Biochemist: The target is a bacterial glyoxalase/fosfomycin resistance/dioxygenase domain-containing protein: MSLLASQQLKVFVPARDYAVSQQFYRALGFLQEDEVGHVTCFRHGAQCAFLLQDFYVRELAENLMLHLWVDDADAWWQHVHDSELTMHFQVTCSAPEDRPWGARDFTLHDPSGVLWRIGHPL

The starting nanobody, numbered sequentially along its chain, is: QVKLEESGGGSVQAGGSLRLSCAASGHIGRILTMGWFRQVPGKEREGVARILTTVDFPWYADSVRDRFTISQDNAKNTVYLQMNSLKLEDTAIYYCTLVGRSVRNPGERVEVWGQGTQVTVSS

Here is the predicted structure of the unmutated complex.
């Protein structure tokens, strides 16, 4: 048993508009947990979580990229499309593509300019 | 088997107001979005206002922002469009639409369009 055992790694995600970002991530399918201080944890299933901060610097947000590995990237893309997320939140979303490095993925920006890459292995 | 019941259209003078209603009924599993498109004869349909029903988040076309307000009553699967300060260019057929999930096959997308409601604005 290692003395350096770990439980979970979570990234802090900035928000230009904290309430709008909370609505975005709930609509995307994350479970919003209780807010503690200026931070709210968003969870998807057992393995995936991040910490939304009521804090924003444009260059931090626009240079942050998150990689979400899922079982079916096309199903996630279809949810984004059917929910009209890009129109409602005025964000961009690419179509899923097979990549030369053996993944199928698409990209999605959040309302603060944070880039998500959502994919599955081929 | 999902139906949209539309009401509230008609004729009004410029500067006036109208309120549209759209109620969804039938076997729909989960509604994701509802709202309106409009079409002027000879032109393509354009989005007017939509609401992301699960998080109560509206969207408006630039041409109607600040004049139109979309709202919902989730208990009745109904959306409303309050149209204020109407202009001649708002004259169109207004189509209620929804996107949702099937009851029988929850992964299946369902898209439903109403029959359309004429809105006519005169000087």

Structural biologist: Every structure here is predicted, and the binding outcomes are computed from those structures rather than measured.

Biochemist: What happens with R109Y in the binder's CDR3?

Structural biologist: R109 lies against target D82 and forms a salt bridge with it. The swap is predicted to impair binding severely. The mutant has no reliable placement on the target, and losing the charge pair probably contributes.

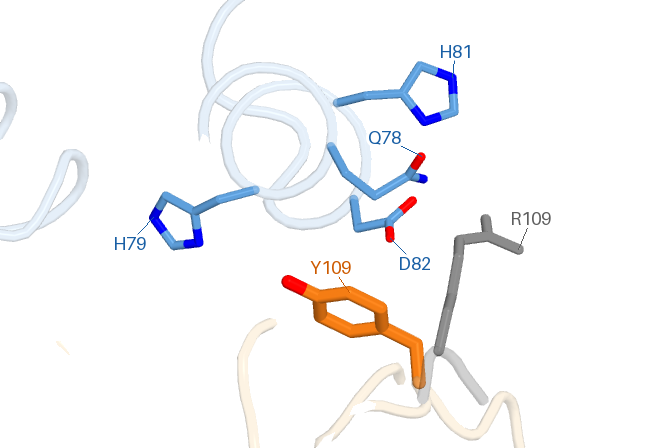
R109Y is shown with the old side chain in gray, the new one in orange, and target Q78, H79, H81 and D82 in blue. Throughout, dashed lines are the polar contacts of just the one model drawn; only those that persist from model to model count as bonds in the text.

Biochemist: And P58A, in CDR2?

Structural biologist: P58 only grazes target H88. Alanine is predicted to impair binding greatly, leaving no dependable model of the complex. So slight a contact doesn't explain that.

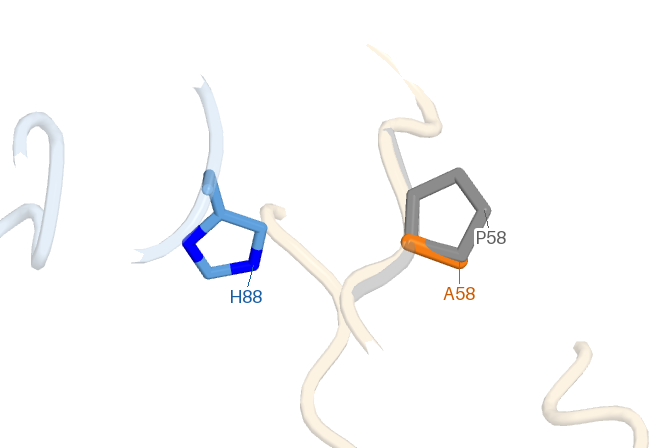
P58A is overlaid on the earlier design's pose beside target H88.

Biochemist: What about its neighbor, with F57K?

Structural biologist: F57 contacts target V20, Q23, H88 and F89, with a backbone hydrogen bond to H88. Lysine is predicted to improve binding greatly, so this mutant becomes the template for further swaps. K57 keeps the hydrogen bond and the H88 and F89 contacts but leaves V20 and Q23, while binder R50 loses its packing against target E84. Perhaps a flexible chain fits beside the two rings better than another ring does.

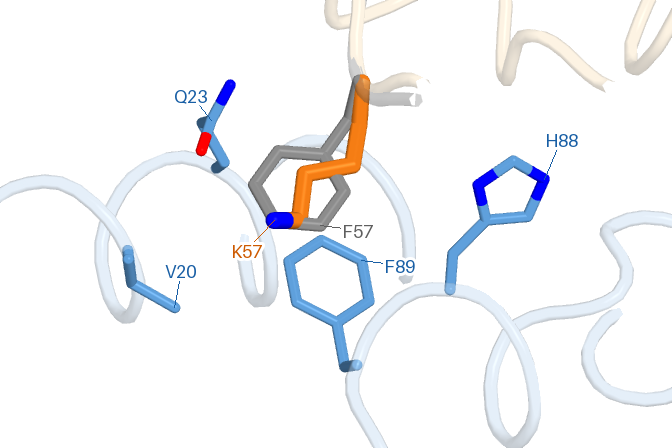
F57K is shown with target V20, Q23, H88 and F89.

Biochemist: How does T33N in CDR1 fare?

Structural biologist: T33 rests against target S83 and E84. This swap is predicted to impair binding. Asparagine still meets E84 and adds hydrogen bonds to target H88 and the backbone of D82 and S83. These may not repay the cost of stripping water from its amide.

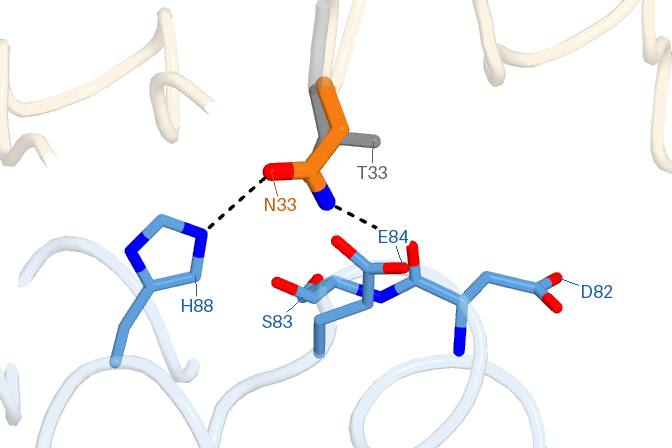
T33N is shown with target D82, S83, E84 and H88.

Biochemist: And T33V?

Structural biologist: It replaces the same threonine beside target S83 and E84. Valine is predicted to improve binding and joins the template. The contacts stay the same, and since valine is shaped like threonine with a methyl replacing the hydroxyl, the site seems to prefer a small nonpolar group.

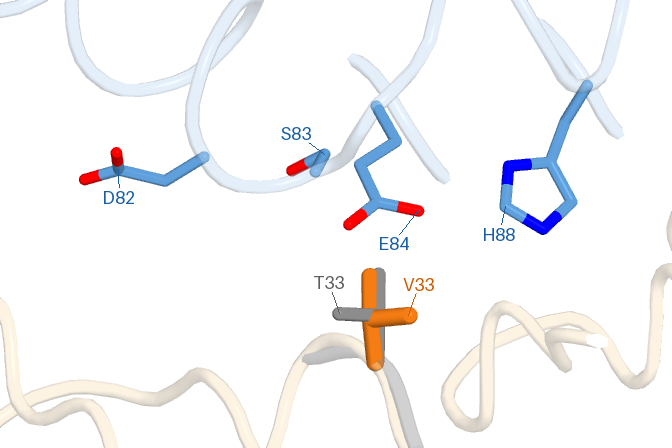
T33V appears beside target D82, S83, E84 and H88.

Biochemist: What does W59Y do in CDR2?

Structural biologist: W59 leans on target M87 and H88. Tyrosine there is predicted to impair binding. It reaches both residues, but its smaller ring probably covers them less fully.

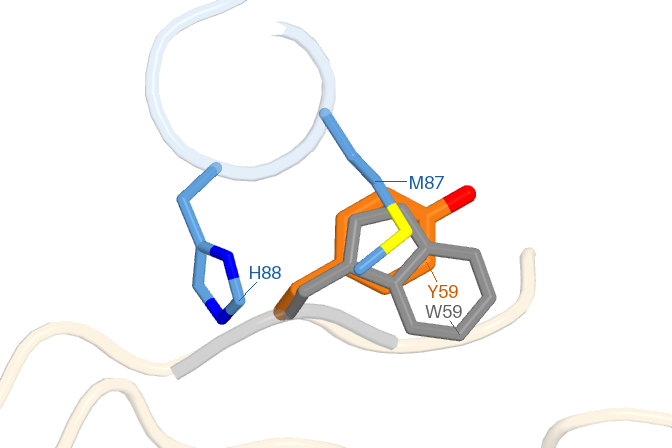
W59Y is shown with target M87 and H88.

Biochemist: Back in CDR3, what about R109H?

Structural biologist: The template's arginine has its salt bridge to target D82, and the swap is predicted to impair binding. Histidine touches D82 and hydrogen-bonds to it. Binder R101 trades packing against D82 for a hydrogen bond to target H79, and binder L52 gains contact with target F89. Being mostly neutral, histidine likely can't replace the charge pair.

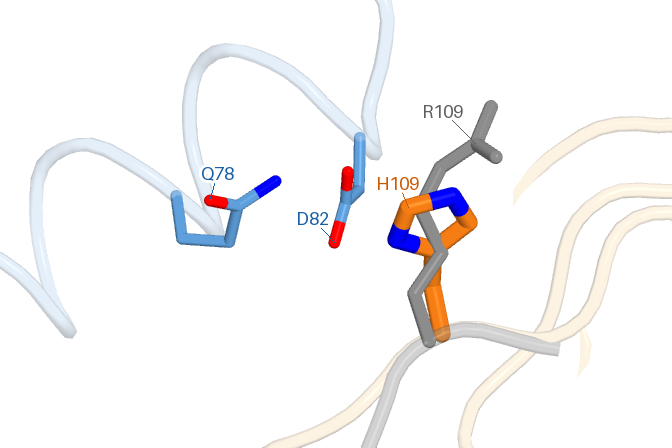
R109H is shown with target Q78 and D82.

Biochemist: And R109K, which keeps the charge?

Structural biologist: Again the outgoing arginine pairs with target D82. Lysine is predicted to impair binding too. It touches D82 without forming the salt bridge, suggesting that arginine's reach and forked tip matter as well as its charge.

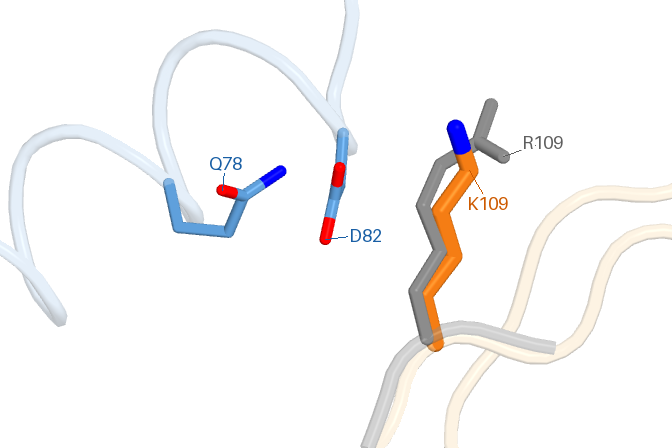
R109K appears beside target Q78 and D82.

Biochemist: How does the double mutant V33N/L52E do?

Structural biologist: V33 meets target S83 and E84, while L52 in CDR2 meets target S83 and H88, with a backbone hydrogen bond to H88. Together the swaps are predicted to impair binding sharply, and no trustworthy bound arrangement emerges. Two polar groups entering a packed patch near acidic target residues could be responsible, though their shares can't be separated.

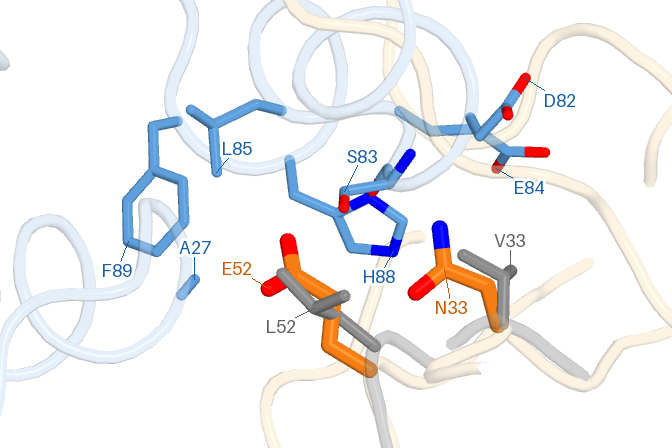
V33N/L52E is overlaid on the earlier design's pose with target A27, D82, S83, E84, L85, H88 and F89.

Biochemist: What about G29Y in CDR1?

Structural biologist: G29 has no persistent contact with the target. The swap is predicted to impair binding. Tyrosine finds no steady partner either, and binder R101 loses its packing against target D82, so the effect may be indirect, through loop shape.

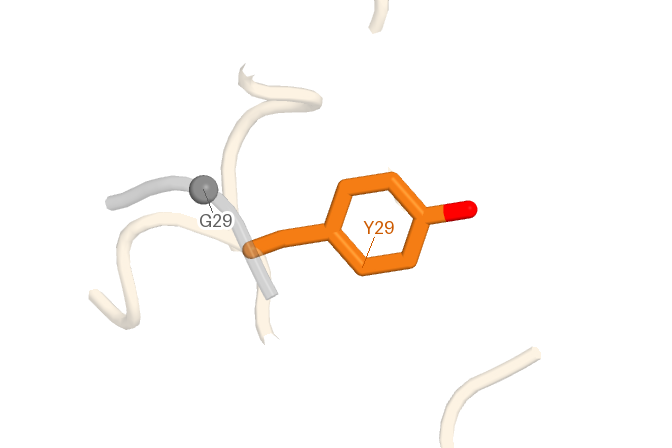
G29Y is shown with no target residue near enough to draw.

Biochemist: And I51V/R109P?

Structural biologist: I51 in CDR2 just brushes target H88, and R109 pairs with target D82. The combination is predicted to impair binding. V51 still brushes H88, proline hardly reaches D82, and binder R101 gains a hydrogen bond to target H79. The missing salt bridge is a plausible cause, but neither swap is isolated.

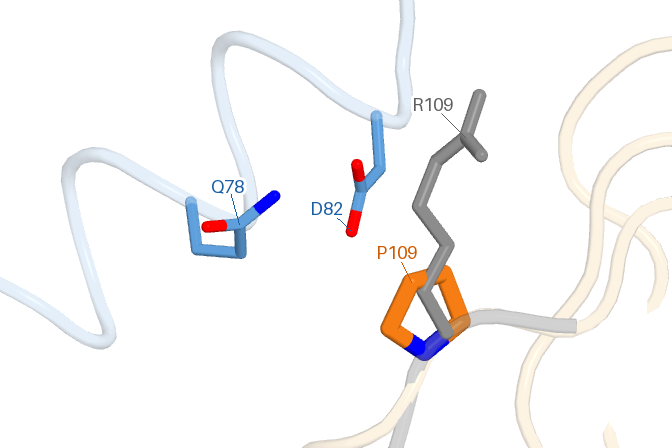
R109P is shown with target Q78 and D82.

Biochemist: What comes of P58Q?

Structural biologist: The proline has only its glancing contact with target H88. Glutamine is predicted to impair binding. It touches H88 just as lightly, so the contacts offer no explanation.

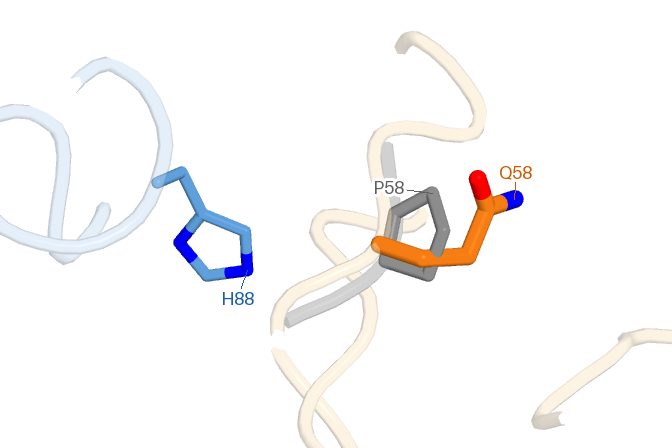
P58Q is shown with target H88.

Biochemist: How about V55F/K57I, both in CDR2?

Structural biologist: V55 sits against target Q23, R26 and A27, and K57 against target H88 and F89. They make backbone hydrogen bonds to Q23 and H88, respectively. This pair is predicted to impair binding greatly, with no convincing placement of the nanobody. Phenylalanine might crowd the target helix, or branched isoleucine might fit poorly beside H88.

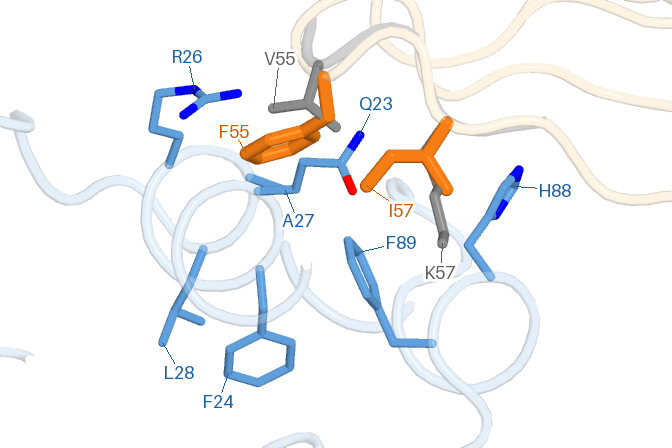
V55F/K57I is overlaid on the earlier design's pose with target Q23, F24, R26, A27, L28, H88 and F89.

Biochemist: And L52M/T54E, in the same loop?

Structural biologist: L52 contacts target S83 and H88, with its backbone hydrogen bond to H88, while T54 skims target A27. The mutant is predicted to improve binding and becomes the template. M52 lacks that hydrogen bond but spans target S83, L85, H88 and F89, and E54 has no lasting target contact. Binder L32 gains target S83, while binder V55 loses its packing against target Q23. Flexible methionine may fill this patch better, although either swap could supply the gain.

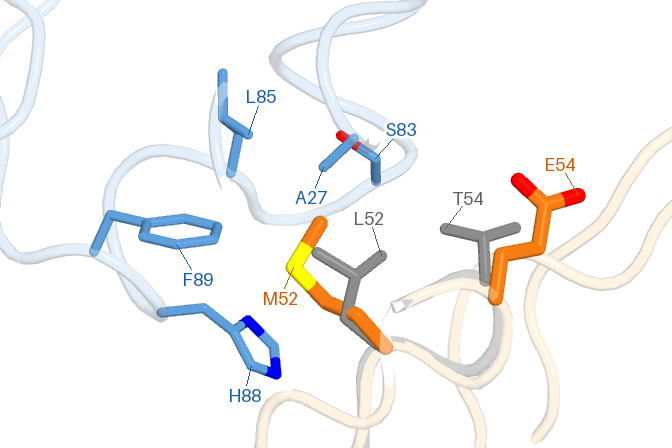
L52M/T54E is shown with target A27, S83, L85, H88 and F89.

Biochemist: What does I51L/P58D do?

Structural biologist: Both old residues make only marginal contact with target H88. Binding is predicted to stay about the same, so the template is kept. The new residues remain marginal, and binder R50 gains a backbone hydrogen bond to H88. That might offset a cost of losing proline, but it is unclear why this pair is tolerated when P58A and P58Q are not.

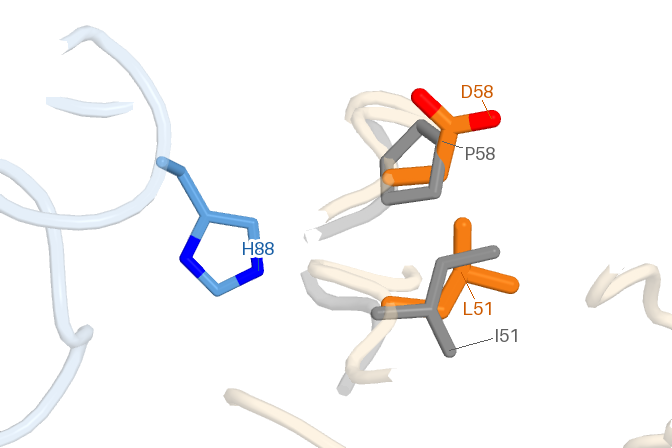
I51L/P58D is shown with target H88.

Biochemist: Which design is best overall?

Structural biologist: The combination T33V/L52M/T54E/F57K, which is predicted to improve binding greatly over the start and has a confidently modelled interface: QVKLEESGGGSVQAGGSLRLSCAASGHIGRILVMGWFRQVPGKEREGVARIMTEVDKPWYADSVRDRFTISQDNAKNTVYLQMNSLKLEDTAIYYCTLVGRSVRNPGERVEVWGQGTQVTVSS

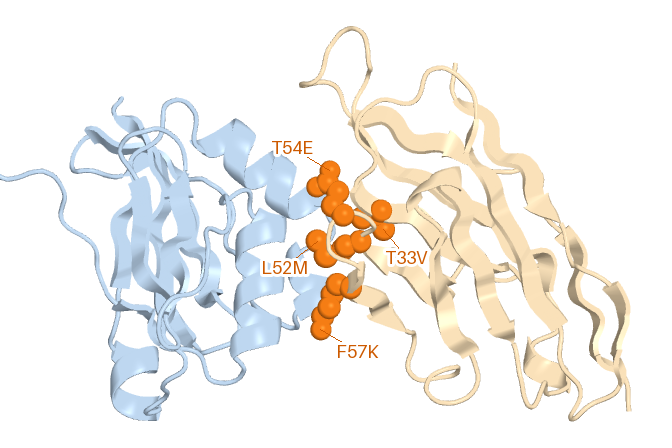
The final complex shows the target in pale blue and the binder in pale orange, with the changed side chains as orange spheres.

Biochemist: So what does this target want from a binder?

Structural biologist: The predictions favor arginines facing its acidic residues: binder R101 and R109 at target D82, and binder R50 at target E84. Nearby they favor nonpolar packing, with binder L32 and a small V33 around target S83, and the broad W59 ring over target M87 and H88. Binder M52, favored together with E54, covers target S83, L85, H88 and F89. Lysine is preferred to phenylalanine at binder position 57, and compact V55 meets the target helix at Q23, R26 and A27.

They argue against replacing binder R109, shrinking W59, or introducing asparagine at 33, tyrosine at 29, or the pairs V33N/L52E and V55F/K57I. They also favor caution with binder P58, where single swaps are costly despite its minimal contact with the target.